# Fitting antibody loops to a Streptomyces carrier domain

A helix-borne leucine, ringed by side chains from both antibody chains, is the most distinctive residue of this site on a carrier domain-containing protein from Streptomyces. All structures and outcomes here are computed: they are plausible predictions that no experiment has checked.

Target sequence: MNNSLDAVLETYGKVVGTSEVGAESDFFEIGGHSLLVMEVISVLRAEHGVTVPARQFLTDARAQAVAAACVAVEDA

Starting antibody Fv: VH: QITLKESGPTLVKPTQTLTLTCSFSGFSADDENVLLGWIRQPPGKALEWLALILLAVPDFHTTSLKTRLTISKDTSKNQVVLTMTNMDPVDTATYYCARIYLDDSGGANGVDIWGQGTTVTVSS VL: ELVLTQPPSVSAAPGQKVTISCSGSSSNIGRVFISWYQQLPGTAPKLLIYDDNKRPSGIPDRFSGSKSGTSATLGITGLQTGDEADYYCGTFVLSERRAVFGGGTELTVL

Predicted complex (target, then binder):
């Protein structure tokens, strides 16, 4: 299982407040906006240990595309 | 020092194509978080967005005047180029090169760096 | 489509405080980050405020920003004659991949 995709799907659902999220769900089409992008990145980092660049939401905000851009966070 | 410098013609006749170049320095052409582009201001009027690219990301750009504008880059020269077809006297304005930096927290910061601007007059 | 609306002008005496409003055409202003720009006569704009209320290095704290509900506000205290300028609010709308600016506000310091 792709743990980044599961993390993104869970985060999208939590942040937007919907259970109808799939790999093809575009963050902005399901009700996301700029302030919620910041929350998604924060939750992914804090709860799932991954980070994704904000520019990913400009180029492709689908959950599977965001998941593919996730990188594990390393604490010093 | 981060700088943006506009260059190009100051007088253009109606129907001609305008080409403006923005030369940048003080930041990497490989920085994937940089939006770079063009904003104009007609005399005595408000700021108007024209075009932006993600400097280091191929094939991402957006424009306000869809078919009249092309924005391109030459990263080997640290330049971004605006081409605007079919110029009209209403296009008379000061043209600014502009930078927006996308922060890692999920927002685009404001236009943090402005060029000095170049004034283009469209007149027969 | 988001449209940002500003009063065309405001004025106050030196040493006074003024506020400049920036209203969204819809509730979408609460969904974007607002920036503010100062444009002194004959010059390029300069960033004063980003992310609704943050100042870049070099901007004095007498400039402040806030956002609430459907509007954003630039506050300027201790007005100086050198503050006479046009002030613009703006945003980059991620979902629409475009920048939006308000119509500008001319500040006169009497």

Numbering runs sequentially along each chain. Antibody residues carry the label VH or VL, and unlabelled residues belong to the target.

That leucine, Leu58, initially meets VH Phe60, VH Leu102, VL Phe92, VL Leu94 and VL Arg97. Nearby, Arg55 forms a salt bridge with VH Glu32 and a hydrogen bond with VH Asn33, while CDR-L1 lies against His33, Ser34, Leu35 and Met38. Each design is built from, and compared with, the best so far, called the incumbent.

## The Met38 patch and the ring around Leu58

The first design changes VL Phe33 to Tyr, and predicted binding is about the same. Either ring rests against Leu35 and Met38, so the added hydroxyl seems tolerated without being useful. The starting design remains the incumbent.

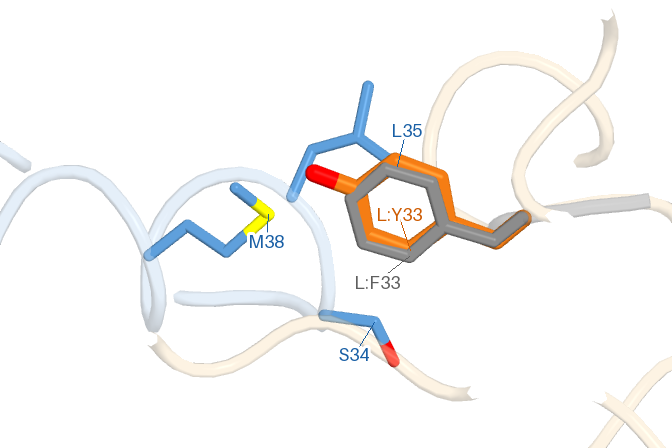
VL Phe33 to Tyr, with the old side chain gray, the new one orange, and target Ser34, Leu35 and Met38 blue. Dashes in these pictures mark polar contacts in a single prediction; a bond that most other predictions lack is treated as absent in the text.

Changing VL Phe92 to Tyr makes predicted binding far weaker. The phenylalanine contacts Leu58, whereas the tyrosine variant cannot be placed reliably on the target. A hydroxyl can be costly when buried without a partner, which may be the trouble here.

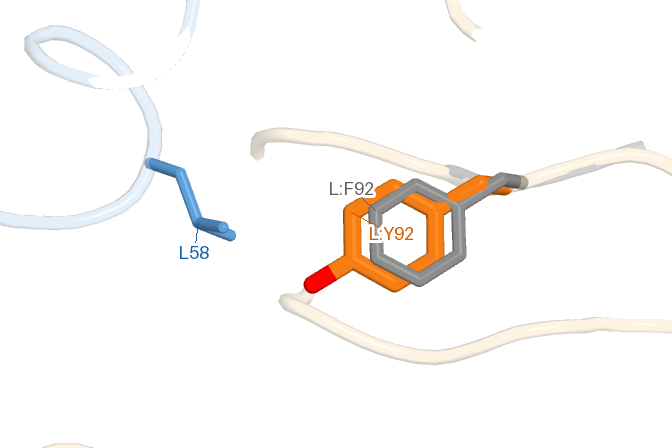
VL Phe92 to Tyr beside target Leu58.

With VH Leu102 to His, in CDR-H3, predicted binding is also far weaker. The leucine lies against Arg55 and Leu58, but histidine yields no dependable model of the complex. A polar ring probably suits this spot less than a hydrocarbon side chain does.

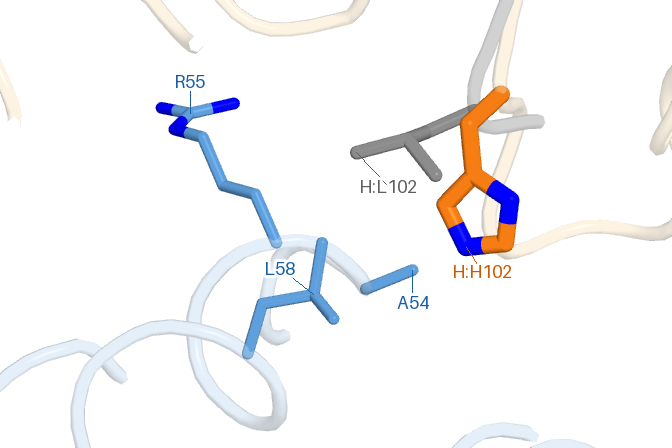
VH Leu102 to His, overlaid on the earlier pose with target Ala54, Arg55 and Leu58.

VL Arg97 to Asp weakens predicted binding. Arginine leans on Leu58 and hydrogen-bonds to the backbone of Leu58 and Thr59, while the variant's placement is uncertain. Short, negative aspartate presumably lacks the reach and the donor groups needed to engage backbone carbonyls.

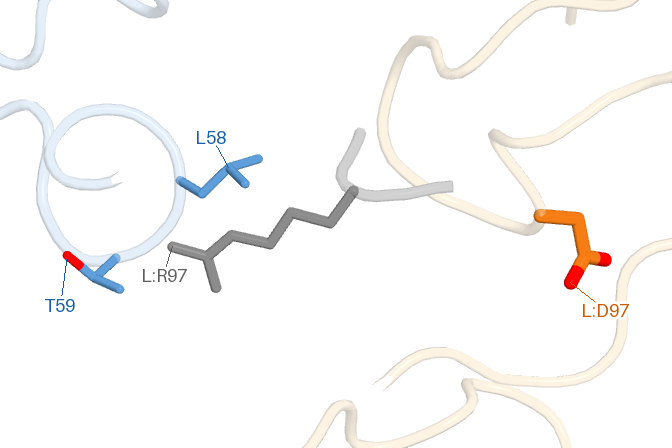
VL Arg97 to Asp near target Leu58 and Thr59.

## The Phe28 surface and CDR-H2

Next comes VL Leu94 to Phe, and predicted binding is stronger. Leucine touches Ser34 and Leu58; phenylalanine keeps both, reaches Phe28 and Val37, and adds a backbone hydrogen bond to Ser34. VL Arg31 also gains a main-chain hydrogen bond with Leu35. The broad ring appears to span this largely nonpolar surface more fully, and the design becomes the incumbent.

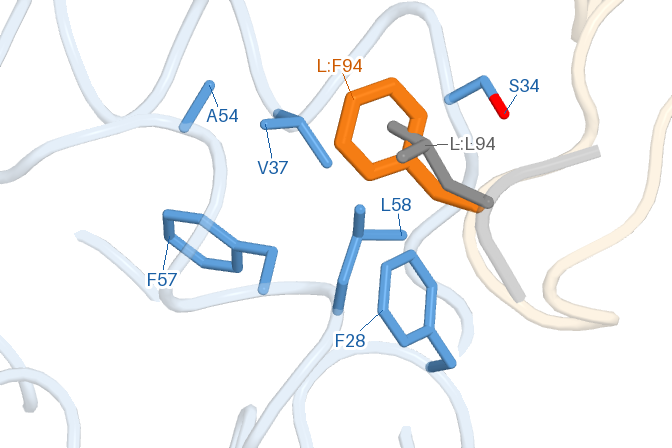
VL Leu94 to Phe among target Phe28, Ser34, Val37, Ala54, Phe57 and Leu58.

In CDR-H2, VH Pro58 to Asp strengthens predicted binding and is carried forward. Neither residue contacts the target consistently, but VL Arg97 now touches Phe28 and bonds to the backbone of Phe57. The effect may be indirect, with removal of the rigid proline letting the loops settle differently.

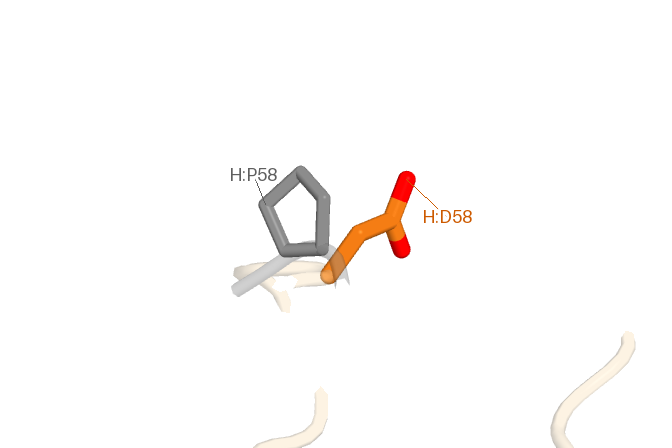
VH Pro58 to Asp, with no target residue near enough to show.

Predicted binding is far weaker after VL Phe94 to Val. The incumbent's ring, which now also reaches Ala54, gives way to a side chain touching only Phe28 and Leu58. The Ser34 hydrogen bond disappears, as does a contact the incumbent makes between VH Leu54 and Arg55. Valine seems too short to cover the surface.

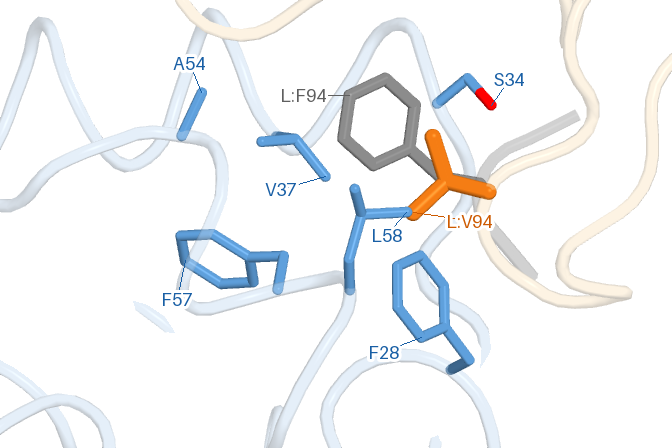
VL Phe94 to Val, with target residues including Phe28, Ser34 and Leu58.

VH Asp59 to Ile gives much weaker predicted binding. Aspartate sits against Thr59, whereas isoleucine merely grazes Leu58. VH Leu54 also parts from Arg55, VH Phe60 from Leu58, and VL Arg97 from Phe28, suggesting that this one edit disturbs how both chains sit.

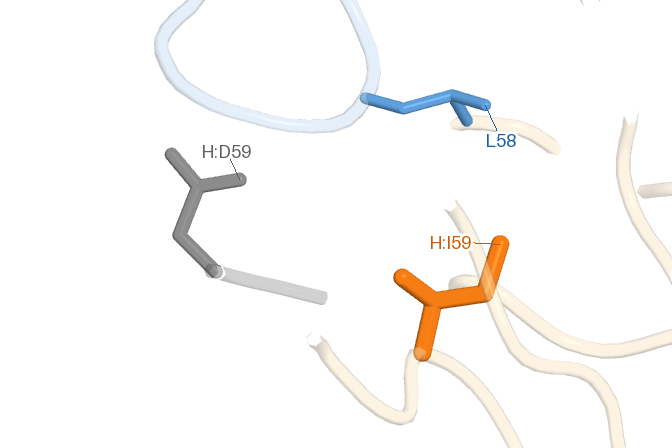
VH Asp59 to Ile near target Leu58, with the old binder superimposed on the new pose.

VL Arg98 to Met leaves predicted binding essentially unchanged. Neither side chain holds a lasting contact with the target, which may be why the lost charge matters little. The incumbent stays.

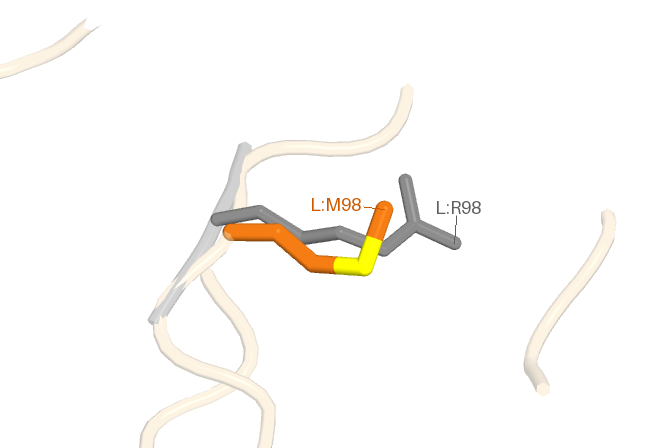
VL Arg98 to Met, with no target residue within drawing range.

## CDR-H3 and the light-chain loops

One design combines VH Ala56 to Gly, VH Val57 to Ala and VH Gly106 to Val, and its predicted binding is stronger. VH position 56 has no steady contact either way, and VH position 57 gives up a faint touch on Arg55. VH Gly106 skims Val37, Met38, Ile41 and Ala54, while the valine only brushes Met38.

These contacts do not explain the gain, though a new hydrogen bond from VH Asp104 to the backbone of Ala54 might. No edit can be credited alone, and all three pass into the new incumbent.

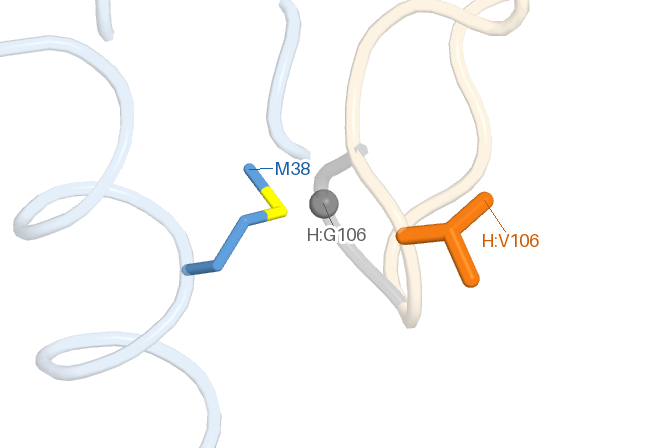
VH Gly106 to Val beside target Met38, with the old binder superimposed on the new pose.

Together, VH Val106 to Gly, VL Phe92 to Leu and VL Phe94 to Arg make predicted binding far weaker. No trustworthy pose emerges. Removing both rings from Leu58 while bringing a charge to a nonpolar surface is a plausible cause, but the edits cannot be separated.

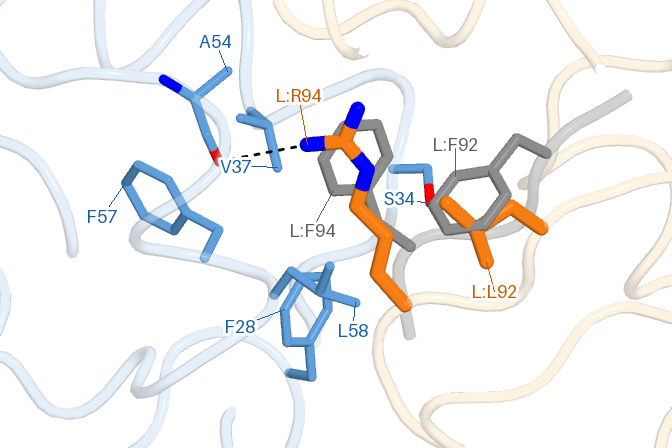
VL Phe94 to Arg and VL Phe92 to Leu, with target residues including Phe28, Phe57 and Leu58.

Combining VH Ala57 to Glu, VH Gly107 to Pro and VL Phe94 to Leu weakens predicted binding. The glutamate finds no steady partner, and the proline trades a light touch on Met38 for packing against Val37. VL Leu94 meets Phe28, Phe57 and Leu58 but lets go of Ser34 and Ala54. VH Asp104 also loses its bond to Ala54, and the new packing apparently fails to compensate.

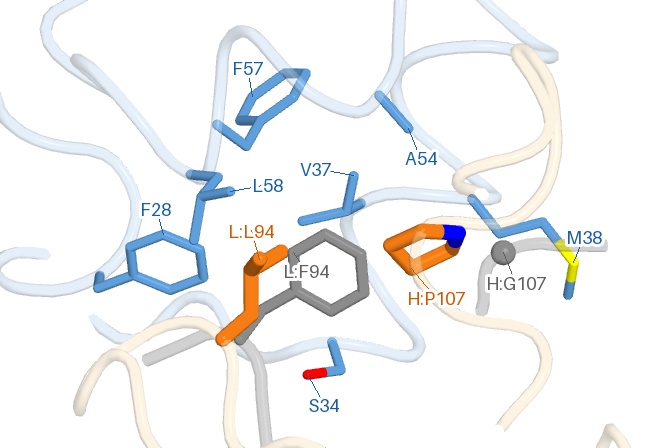
VL Phe94 to Leu and VH Gly107 to Pro, with target residues including Phe28, Val37, Met38 and Leu58.

The next design carries VH Asp104 to Tyr, VL Phe33 to Leu and VL Phe94 to Trp; predicted binding is weaker. Tryptophan keeps the phenylalanine's contacts and adds Val37 and Phe57, and VL Leu33 still covers Leu35 and Met38. VH Tyr104 lies against Pro53 and Ala54 but lacks the aspartate's hydrogen bond. Wider contact is thus no guarantee of improvement, although tryptophan itself may not be at fault.

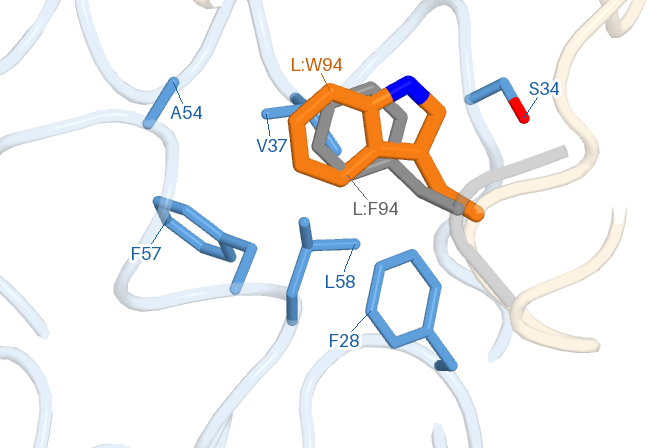
VL Phe94 to Trp, with target residues including Phe28, Val37, Phe57 and Leu58.

With VH Asn33 to Asp, VH Val34 to Gly and VL Phe94 to Asp, predicted binding becomes far weaker. VH position 33 loses its hydrogen bond to Arg55, while VH position 34 has no regular contact before or after. VL Asp94 retains Phe28 and Ser34 but leaves Ala54 and Leu58. A small carboxylate is probably a poor match for that nonpolar pair, though the loss at Arg55 could matter too.

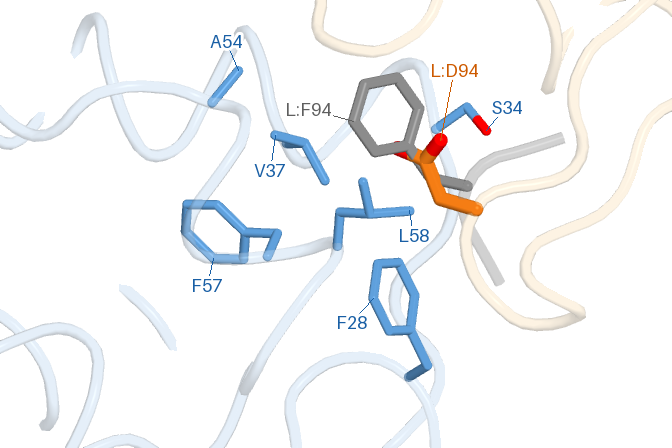
VL Phe94 to Asp, with target residues including Phe28, Ser34, Ala54 and Leu58.

On its own, VL Ser95 to Thr weakens predicted binding. Both residues touch Phe28, and VL Phe94 even gains a contact with Phe57, so the contacts offer no clear explanation.

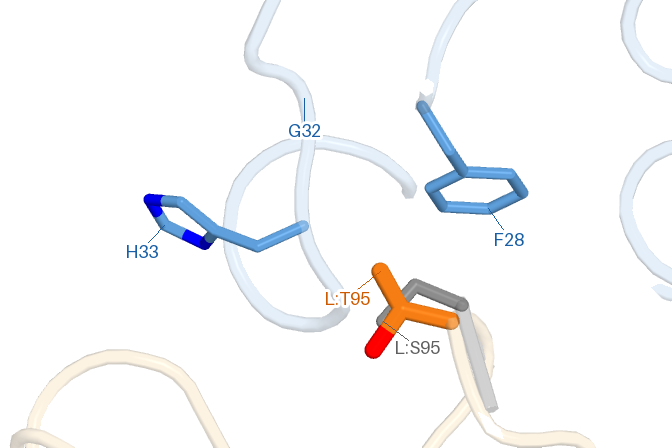
VL Ser95 to Thr beside target Phe28, Gly32 and His33.

VH Leu102 to Ile, VL Gly30 to Glu and VL Phe94 to Pro jointly give much weaker predicted binding. The isoleucine keeps Arg55 and adds Ala54, and VL position 30 only skims Leu35 in either form. Proline loses Ala54, Leu58 and the Ser34 hydrogen bond. Its small ring and missing backbone NH make it a likely contributor, though it is not tested alone.

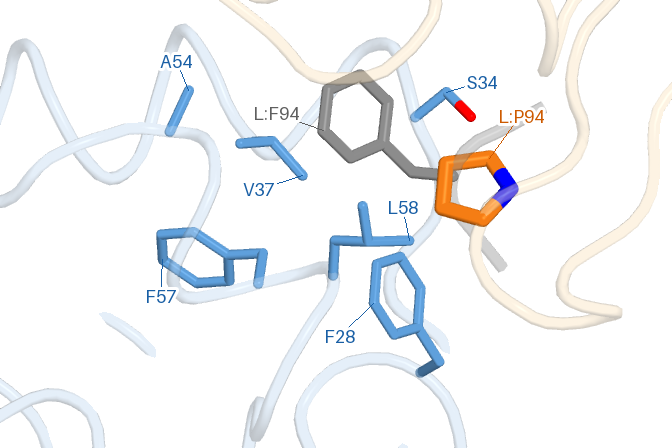
VL Phe94 to Pro, with target residues including Ser34, Ala54 and Leu58.

A design with VH Gly56 to Ala, VL Phe33 to Tyr and VL Phe94 to Ile has weaker predicted binding. VH position 56 still lacks a steady contact, and the tyrosine holds Leu35 but not Met38. Isoleucine reaches only Phe28 and Leu58, and both it and VL Arg31 lack their hydrogen bonds to Ser34. The resemblance to valine suggests that branched side chains replace this ring poorly, although the other edits may contribute.

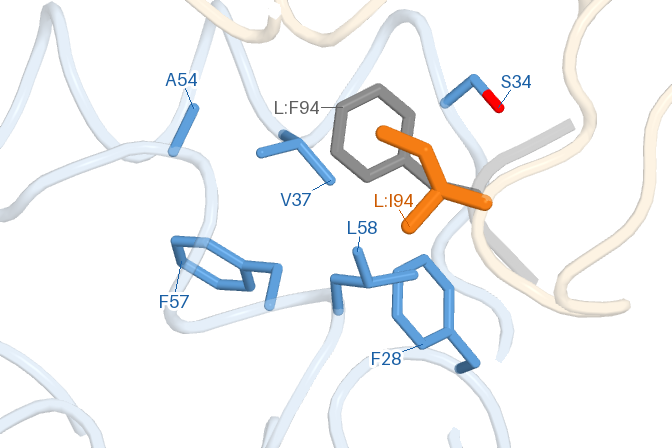
VL Phe94 to Ile, with target residues including Phe28, Ser34 and Leu58.

## The whole interface

The best design overall carries VL Leu94 to Phe, VH Pro58 to Asp, and the trio of VH Ala56 to Gly, VH Val57 to Ala and VH Gly106 to Val. Its predicted binding is far stronger than the starting design's, and its interface is modelled with confidence.

Final sequence: VH: QITLKESGPTLVKPTQTLTLTCSFSGFSADDENVLLGWIRQPPGKALEWLALILLGADDFHTTSLKTRLTISKDTSKNQVVLTMTNMDPVDTATYYCARIYLDDSVGANGVDIWGQGTTVTVSS VL: ELVLTQPPSVSAAPGQKVTISCSGSSSNIGRVFISWYQQLPGTAPKLLIYDDNKRPSGIPDRFSGSKSGTSATLGITGLQTGDEADYYCGTFVFSERRAVFGGGTELTVL

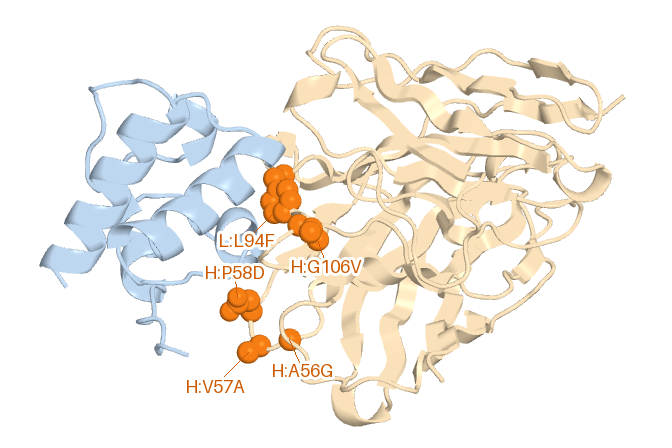
The final complex, with the target pale blue, the binder pale orange, and side chains that differ from the start as orange spheres.

The predictions favor a nonpolar collar around Leu58, built from VH Leu35, VH Phe60, VL Phe92 and VL Phe94, whose ring also extends to Phe28, Ser34 and Ala54. At Arg55, the favored design pairs packing from VH Leu54 and VH Leu102 with the acidic VH Glu32 and the amide of VH Asn33. It also hydrogen-bonds to the target's backbone through VL Arg97, VH Asp104 and the main chain of VL Arg31.

Aspartate is preferred to the alternatives tried at VH positions 58 and 59, and serine to threonine at VL position 95. VL position 33 accepts phenylalanine or tyrosine. The predictions argue against adding polarity at VL position 92 or VH position 102, putting a short acid at VL position 97, or giving up the aromatic ring at VL position 94.